The target was bacterial guanylate kinase.

Target sequence: MSKNLIVLSAPSGTGKTTICKELLRRNKNWKFSISATTRPPRENEVDGKDYIFMSNQKFDHMAKFGDFLEWEWVHGNKYGTLAGQLEDVIDENEIMILDIDVKGGFSIMEEYPENTFSIFIEPPGFDIPEKKLVLEERLLKRGNEQTTQIKNRLKRFEKEMEFIDRFDSSFVNDDLKEAIVAVENAIKENI

Starting minibinder sequence: QRYFELPLGVIMDEEELKDQDIGYLQDNGVHDEAEIQRYLAKLFDWFEKNPGSHFSDFYDWARQ

Predicted complex (target, then binder):
Amino acid sequence: MSKNLIVLSAPSGTGKTTICKELLRRNKNWKFSISATTRPPRENEVDGKDYIFMSNQKFDHMAKFGDFLEWEWVHGNKYGTLAGQLEDVIDENEIMILDIDVKGGFSIMEEYPENTFSIFIEPPGFDIPEKKLVLEERLLKRGNEQTTQIKNRLKRFEKEMEFIDRFDSSFVNDDLKEAIVAVENAIKENI
Amino acid sequence: QRYFELPLGVIMDEEELKDQDIGYLQDNGVHDEAEIQRYLAKLFDWFEKNPGSHFSDFYDWARQ
Repeated sequence: MSKNLIVLSAPSGTGKTTICKELLRRNKNWKFSISATTRPPRENEVDGKDYIFMSNQKFDHMAKFGDFLEWEWVHGNKYGTLAGQLEDVIDENEIMILDIDVKGGFSIMEEYPENTFSIFIEPPGFDIPEKKLVLEERLLKRGNEQTTQIKNRLKRFEKEMEFIDRFDSSFVNDDLKEAIVAVENAIKENI
Repeated sequence: QRYFELPLGVIMDEEELKDQDIGYLQDNGVHDEAEIQRYLAKLFDWFEKNPGSHFSDFYDWARQ
């Protein structure tokens, strides 16, 4: 039974997006899961490449008829994973990276337990309090967020860390190049 | 604590509904706590009276 679906989850601020981009650059035959969204596209976004953009009405219709494996509200819009996309990858014996939060990741692991390899990426630090300080410093350096928002992200981080042991593997992103190589090797050993 | 009906049978409480809109407030430069609370009062009241609505429906209404 092939591991086709690579679930990649990480707290905000850990560098997951950069790791995903580099994995796909290094492995041209790996696919990336494109989420559907009700959010309007930004001026630099392309339908079918960045997201599958759709109306509220189409999204709701598809959700009612079971076309999404999982979906959730994010900042006043809906985002979802199309089940057909994942099933096609499995049927064609291909590899797909899913950049997804912990909740969505569990939905995929539950539905496709024999085809899913799950990875959690975490910040450096000896223990949770130290990792939390690292994230707080990184979020403060971004300079765009209120103290309340940072507090909420750190609370979410704590919650996400409760589930780290349920992932197949976890990796620390301290040195980005080392993290990319470690994650890539783990994926190649399990696909 | 109030509960709001959204599309597809989703139920949100006040904090969940607020969390959906916090990014919108920041993008529009709203940082004053009193202004935020007035906005949230409108948001909660509107969704209470308009169950099953999308956030875009509230934004369209609020702009009028």

All structures and effects on binding described here were computed, not measured in an experiment.

## Round 1: P7Q and L8V

P7Q changed the binder's first strand and L8V the loop after it. The starting design had no reliable placement on the target, so the contacts of Pro7 and Leu8 were unknown. The predicted effect was a looser hold. The variant could not be placed reliably either, leaving no contacts to explain the loss, and the starting design was kept.

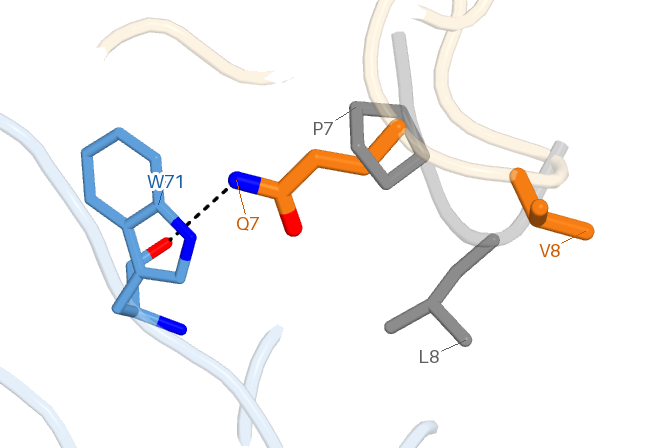
P7Q and L8V near target Trp71, with old side chains in gray, new ones in orange and target residues in blue. Each close-up shows one of several predicted models, with close polar atoms joined by dashes; the description keeps to bonds found in a majority of the models.

## Round 2: H54Q

H54Q replaced a binder loop histidine, whose contacts were also unknown, with glutamine. Predicted binding improved, making this the best design so far. The binder now took a defined position, with Gln54 resting against target Asn56 and hydrogen bonding to target Asp60 and Lys78. A flexible amide that both donates and accepts hydrogen bonds probably suited this pair of opposite charges.

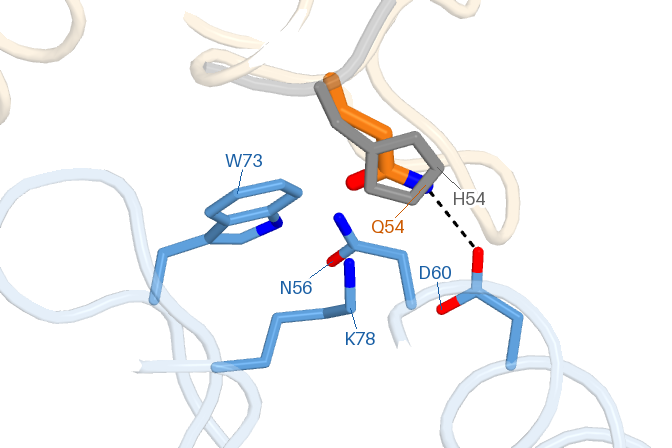
H54Q with target Asn56, Asp60, Trp73 and Lys78.

## Round 3: K18I and W46Y

K18I altered the binder's first helix and W46Y its second. Neither old residue had a lasting contact with the target. The computed outcome was a loss of binding, and the binder's position became uncertain. Removing a charge or shrinking an aromatic side chain may have disturbed the binder's own fold, but the contacts offered no explanation.

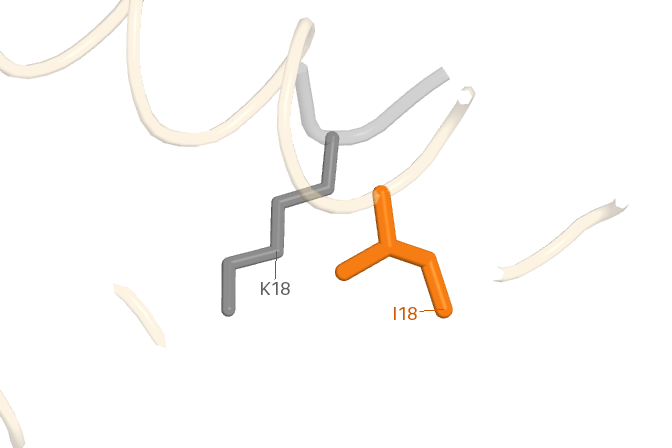
K18I, with no target residue close enough to draw.

## Round 4: V10E and K18I

K18I was next paired with V10E in the binder's second strand, where Val10 lay against target Trp71 and Trp73. The modelled complex seemed more loosely bound than with the best design so far, and had no dependable arrangement. K18I had now appeared in two losses, which cast suspicion on it, although neither round isolated it.

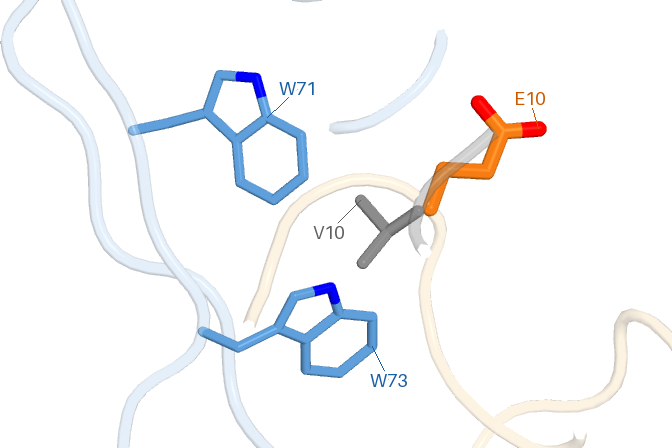
V10E beside target Trp71 and Trp73.

## Round 5: P7K and L8I

P7K replaced the binder proline resting on target Trp73, while L8I replaced the leucine nestled among target Asp60, Ala63, Lys64 and Trp71. The predicted hold was much looser, with no clear binding mode. Lysine lacks proline's rigid ring, and isoleucine branches closer to the backbone than leucine, so either could have spoiled the fit.

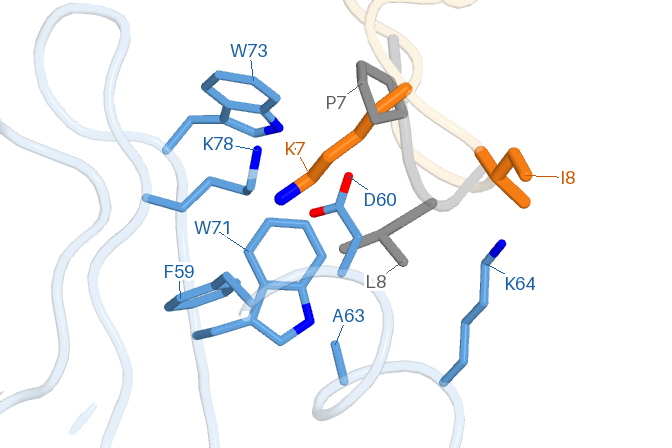
P7K and L8I with target residues including Asp60, Ala63, Lys64, Trp71 and Trp73.

## Round 6: L8F

L8F changed only binder Leu8, which touched target Trp71 and the helix carrying target Asp60, Ala63 and Lys64. Predicted binding was greatly reduced, and no trustworthy contacts could be assigned. Phenylalanine is also hydrophobic, so the likely problem was shape, with a broad, flat ring fitting poorly where leucine had sat.

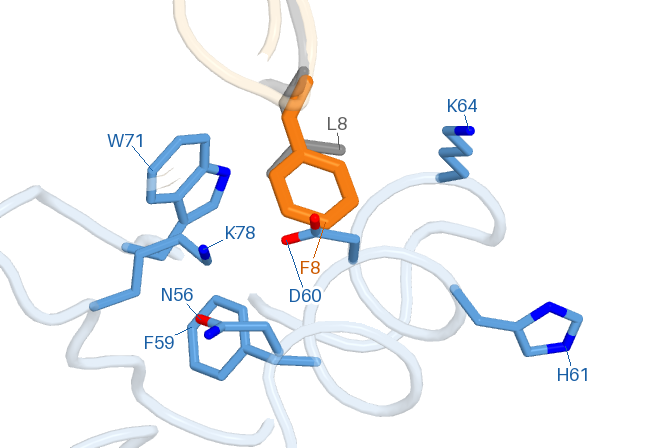
L8F with target residues including Phe59, Asp60, Lys64 and Trp71.

## Round 7: Q54Y

Q54Y put tyrosine in place of the binder glutamine that touched target Asn56 and hydrogen bonded to target Asp60 and Lys78. The outcome was a large predicted loss of binding, and the binder no longer settled in a definite position. Like the original histidine, tyrosine carries its polar group on a rigid ring, which probably could not reproduce the amide's geometry.

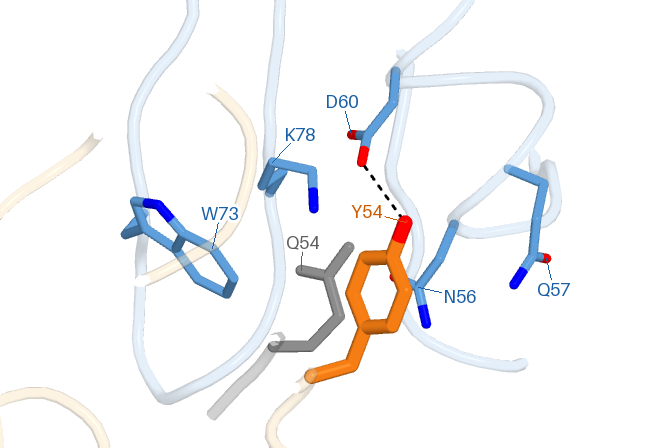
Q54Y with target Asn56, Gln57, Asp60, Trp73 and Lys78.

## Round 8: P7A and L8I

P7A shrank binder Pro7, on target Trp73, and L8I again reshaped binder Leu8, between target Trp71 and the neighbouring helix. The computed complex seemed far more loosely bound, and its geometry was uncertain. Since alanine also fared badly, lysine's charge was unlikely to be the whole explanation for round 5. Losing proline, introducing isoleucine, or both could account for the two results.

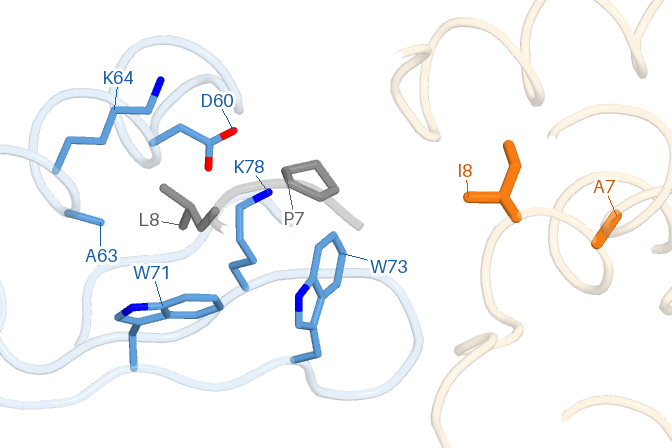
P7A and L8I with target Asp60, Ala63, Lys64, Trp71, Trp73 and Lys78.

## Round 9: L8T

L8T placed a smaller, polar residue where binder Leu8 met target Asp60, Ala63, Lys64 and Trp71. The expected hold on the target was far looser, and the binder could not be located with confidence. Threonine probably filled too little of the site. Together with the valine, isoleucine and phenylalanine variants, it suggested a need for leucine's particular reach and branching.

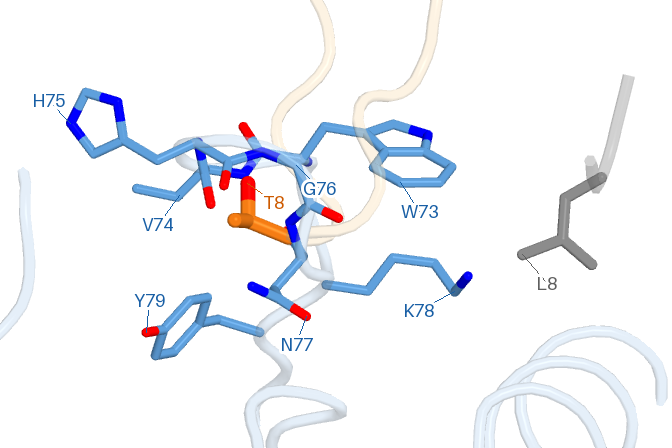
L8T with the target stretch from Trp73 to Tyr79.

## Round 10: L6I and D19F

L6I changed a leucine in the binder's first strand that leaned on target Trp73. D19F changed an aspartate in its first helix that only grazed target His75. Computed binding fell sharply, and no reliable placement remained. Altered branching beside the tryptophan or a bulky ring near the histidine might have been responsible, but the effects could not be separated.

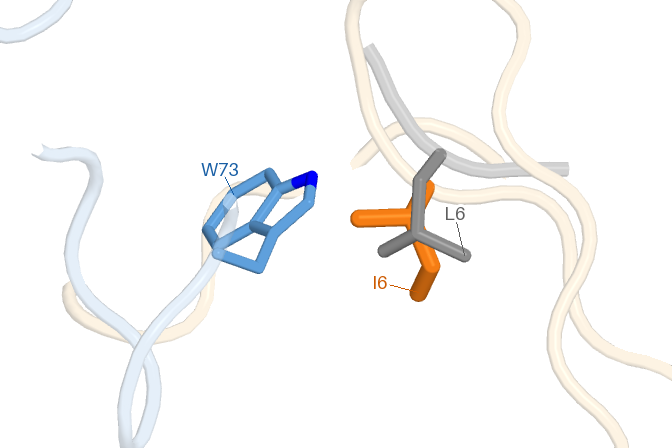
L6I beside target Trp73.

## Round 11: V10E and D21A

V10E returned, now with D21A in the binder's first helix. Binder Val10 touched target Trp71 and Trp73, whereas Asp21 had no persistent target contact. The outcome was a large gain in predicted binding, and both changes joined H54Q in the best design so far.

Glu10 still lay against both tryptophans, presumably through the hydrocarbon part of its side chain, and Ala21 made no steady contact. The new interactions were elsewhere. Backbone hydrogen bonds formed between binder Gln20 and target Gly76 and between binder Tyr24 and target His75, and Tyr24 also settled against Gly76. Alanine favors helices and may have helped seat this one against the target loop, but neither change was tested alone. Glutamate was evidently acceptable at position 10 in this setting, despite round 4.

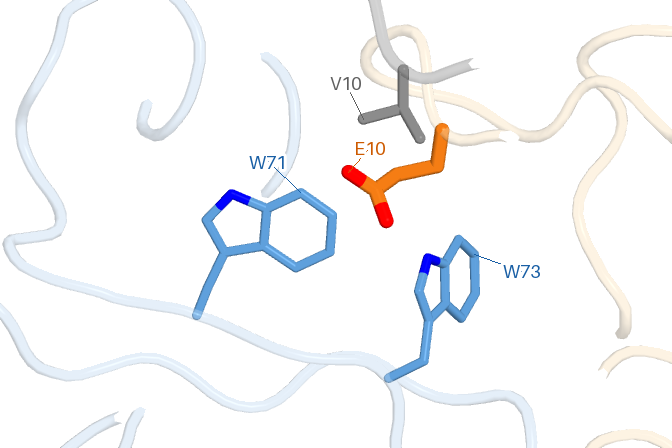
V10E with target Trp71 and Trp73.

## Round 12: E10K and Q20Y

E10K reversed the charge of the binder residue on target Trp71 and Trp73. Q20Y replaced a binder glutamine that touched Trp73 and hydrogen bonded to the backbone of target His75 and Gly76. The modelled complex seemed much more loosely bound.

Lys10 kept Trp73 but lost Trp71. Tyr20 lay against Trp73, His75 and Gly76 and retained its backbone bond to Gly76, but glutamine's side-chain hydrogen bonds were gone. Binder Tyr24 and Asp27 also lost their hydrogen bonds to His75, although Asp27 gained contact with target Arg39. Poorer anchoring of the target loop and reduced tryptophan coverage could both have contributed.

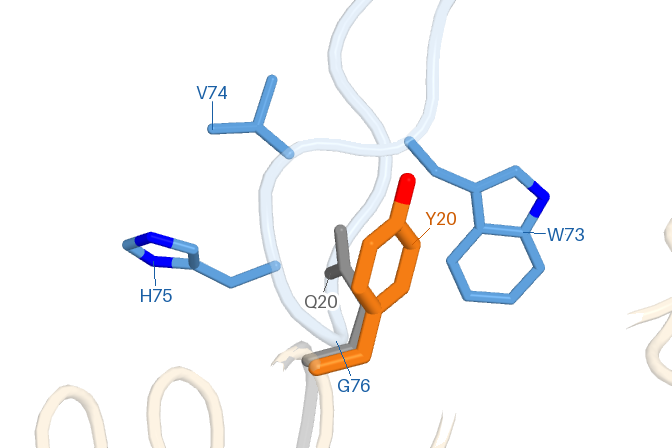
Q20Y with target Trp73, Val74, His75 and Gly76.

## Round 13: D27E and F55Q

D27E lengthened an aspartate in the binder's first helix that formed a salt bridge with target Arg42 and a hydrogen bond with target His75. F55Q removed a ring in its third helix that covered target Trp73 and Gly76. The predicted hold was far looser, with no well-defined complex. The longer acid may have misaligned the polar contacts, or glutamine may have been a poor substitute for the hydrophobic ring.

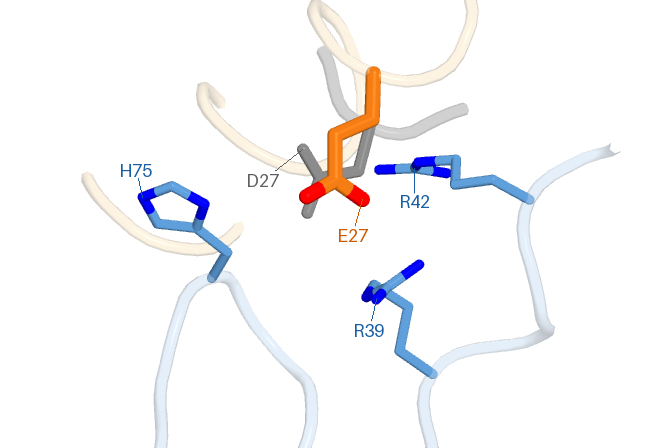
D27E with target Arg39, Arg42 and His75.

## Round 14: I36Y

I36Y enlarged a residue in the binder's second helix that only brushed target Gln146. Predicted binding was essentially unchanged, and the change was not carried forward. Tyr36 found no steady partner on the target, suggesting that this position added little to the interface with either side chain.

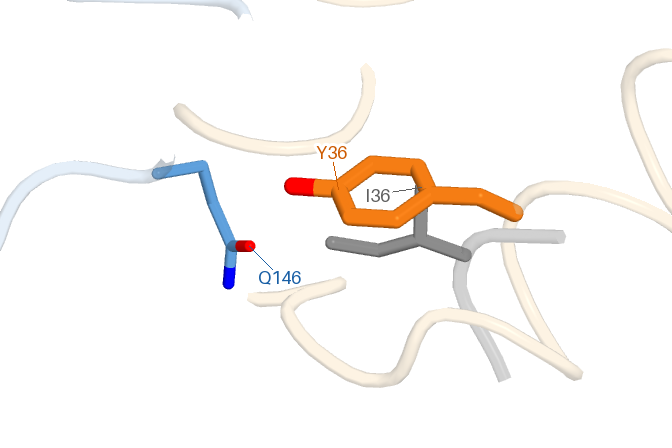
I36Y near target Gln146.

## Round 15: F55L

F55L replaced binder Phe55, on target Trp73 and Gly76, with a smaller hydrophobic residue. The computed outcome was a loss of binding. Leu55 still reached Gly76 but no longer touched Trp73. The aromatic ring was probably needed to span both, an inference that also fitted the loss in round 13.

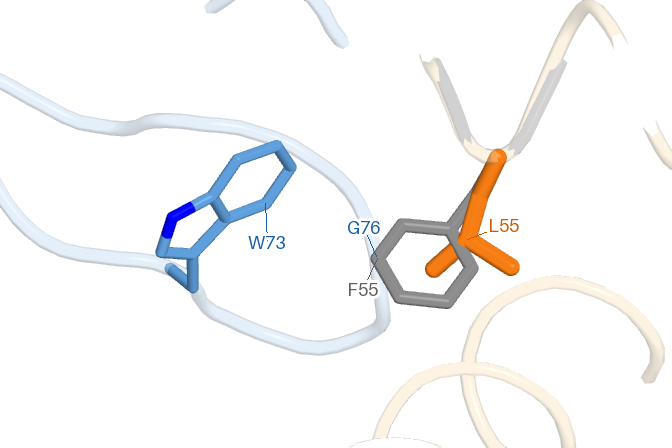
F55L with target Trp73 and Gly76.

## Round 16: I22L and E33D

I22L changed a residue in the binder's first helix that lightly touched target Gln146 and Gln149. E33D shortened a glutamate in its second helix that hydrogen bonded to Gln146. The modelled complex seemed about as tightly bound as before, and neither change was kept. Leu22 just grazed target Thr148, and Asp33 had only a slight contact with Gln146, so the lost hydrogen bond probably mattered little.

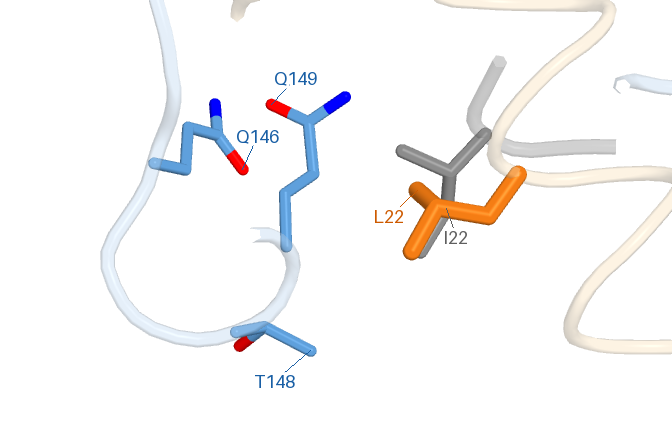
I22L with target Gln146, Thr148 and Gln149.

## The resulting design and the target's preferences

The best design overall came from round 11 and carried V10E, D21A and H54Q. It was predicted to bind far better than the starting design, with a confidently modelled interface.

Final sequence: QRYFELPLGEIMDEEELKDQAIGYLQDNGVHDEAEIQRYLAKLFDWFEKNPGSQFSDFYDWARQ

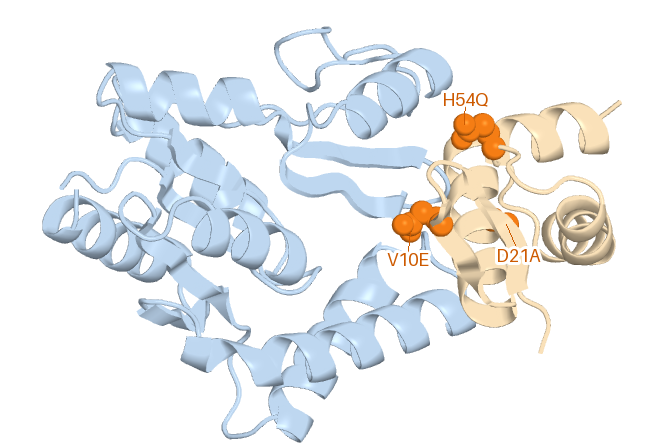
The whole final complex, with the target in pale blue, the binder in pale orange and the side chains changed by V10E, D21A and H54Q as orange spheres.

The predictions favored a binder that covered target Trp71 and Trp73. Binder Leu6, Pro7, Met12, Gln20 and Phe55 gathered around Trp73, with an aromatic ring preferred at position 55, while Glu10 touched both tryptophans. Binder position 8, between Trp71 and the adjacent target helix, favored leucine: phenylalanine and threonine each caused a large predicted loss on their own.

Around this core, the predictions favored well-placed polar groups. Glutamine at binder position 54 linked target Asp60 and Lys78, binder Gln20 and Tyr24 held the backbone of the target's His75 and Gly76 loop, and binder Asp27 paired with target Arg42 and His75. Binder Glu15 formed a salt bridge with target Lys155, and binder Ser56 hydrogen bonded to target Asn56, although neither was varied.

The clearest things to avoid, by these predictions, were ring side chains at binder position 54, replacing Leu8 and removing the ring of Phe55. Changes at binder positions 6, 7, 18, 19, 20, 27 and 46, and lysine at 10, also accompanied losses, but only in pairs, so their individual costs remained uncertain. Positions 22, 33 and 36, near target Gln146, tolerated the changes tried but offered no predicted gain.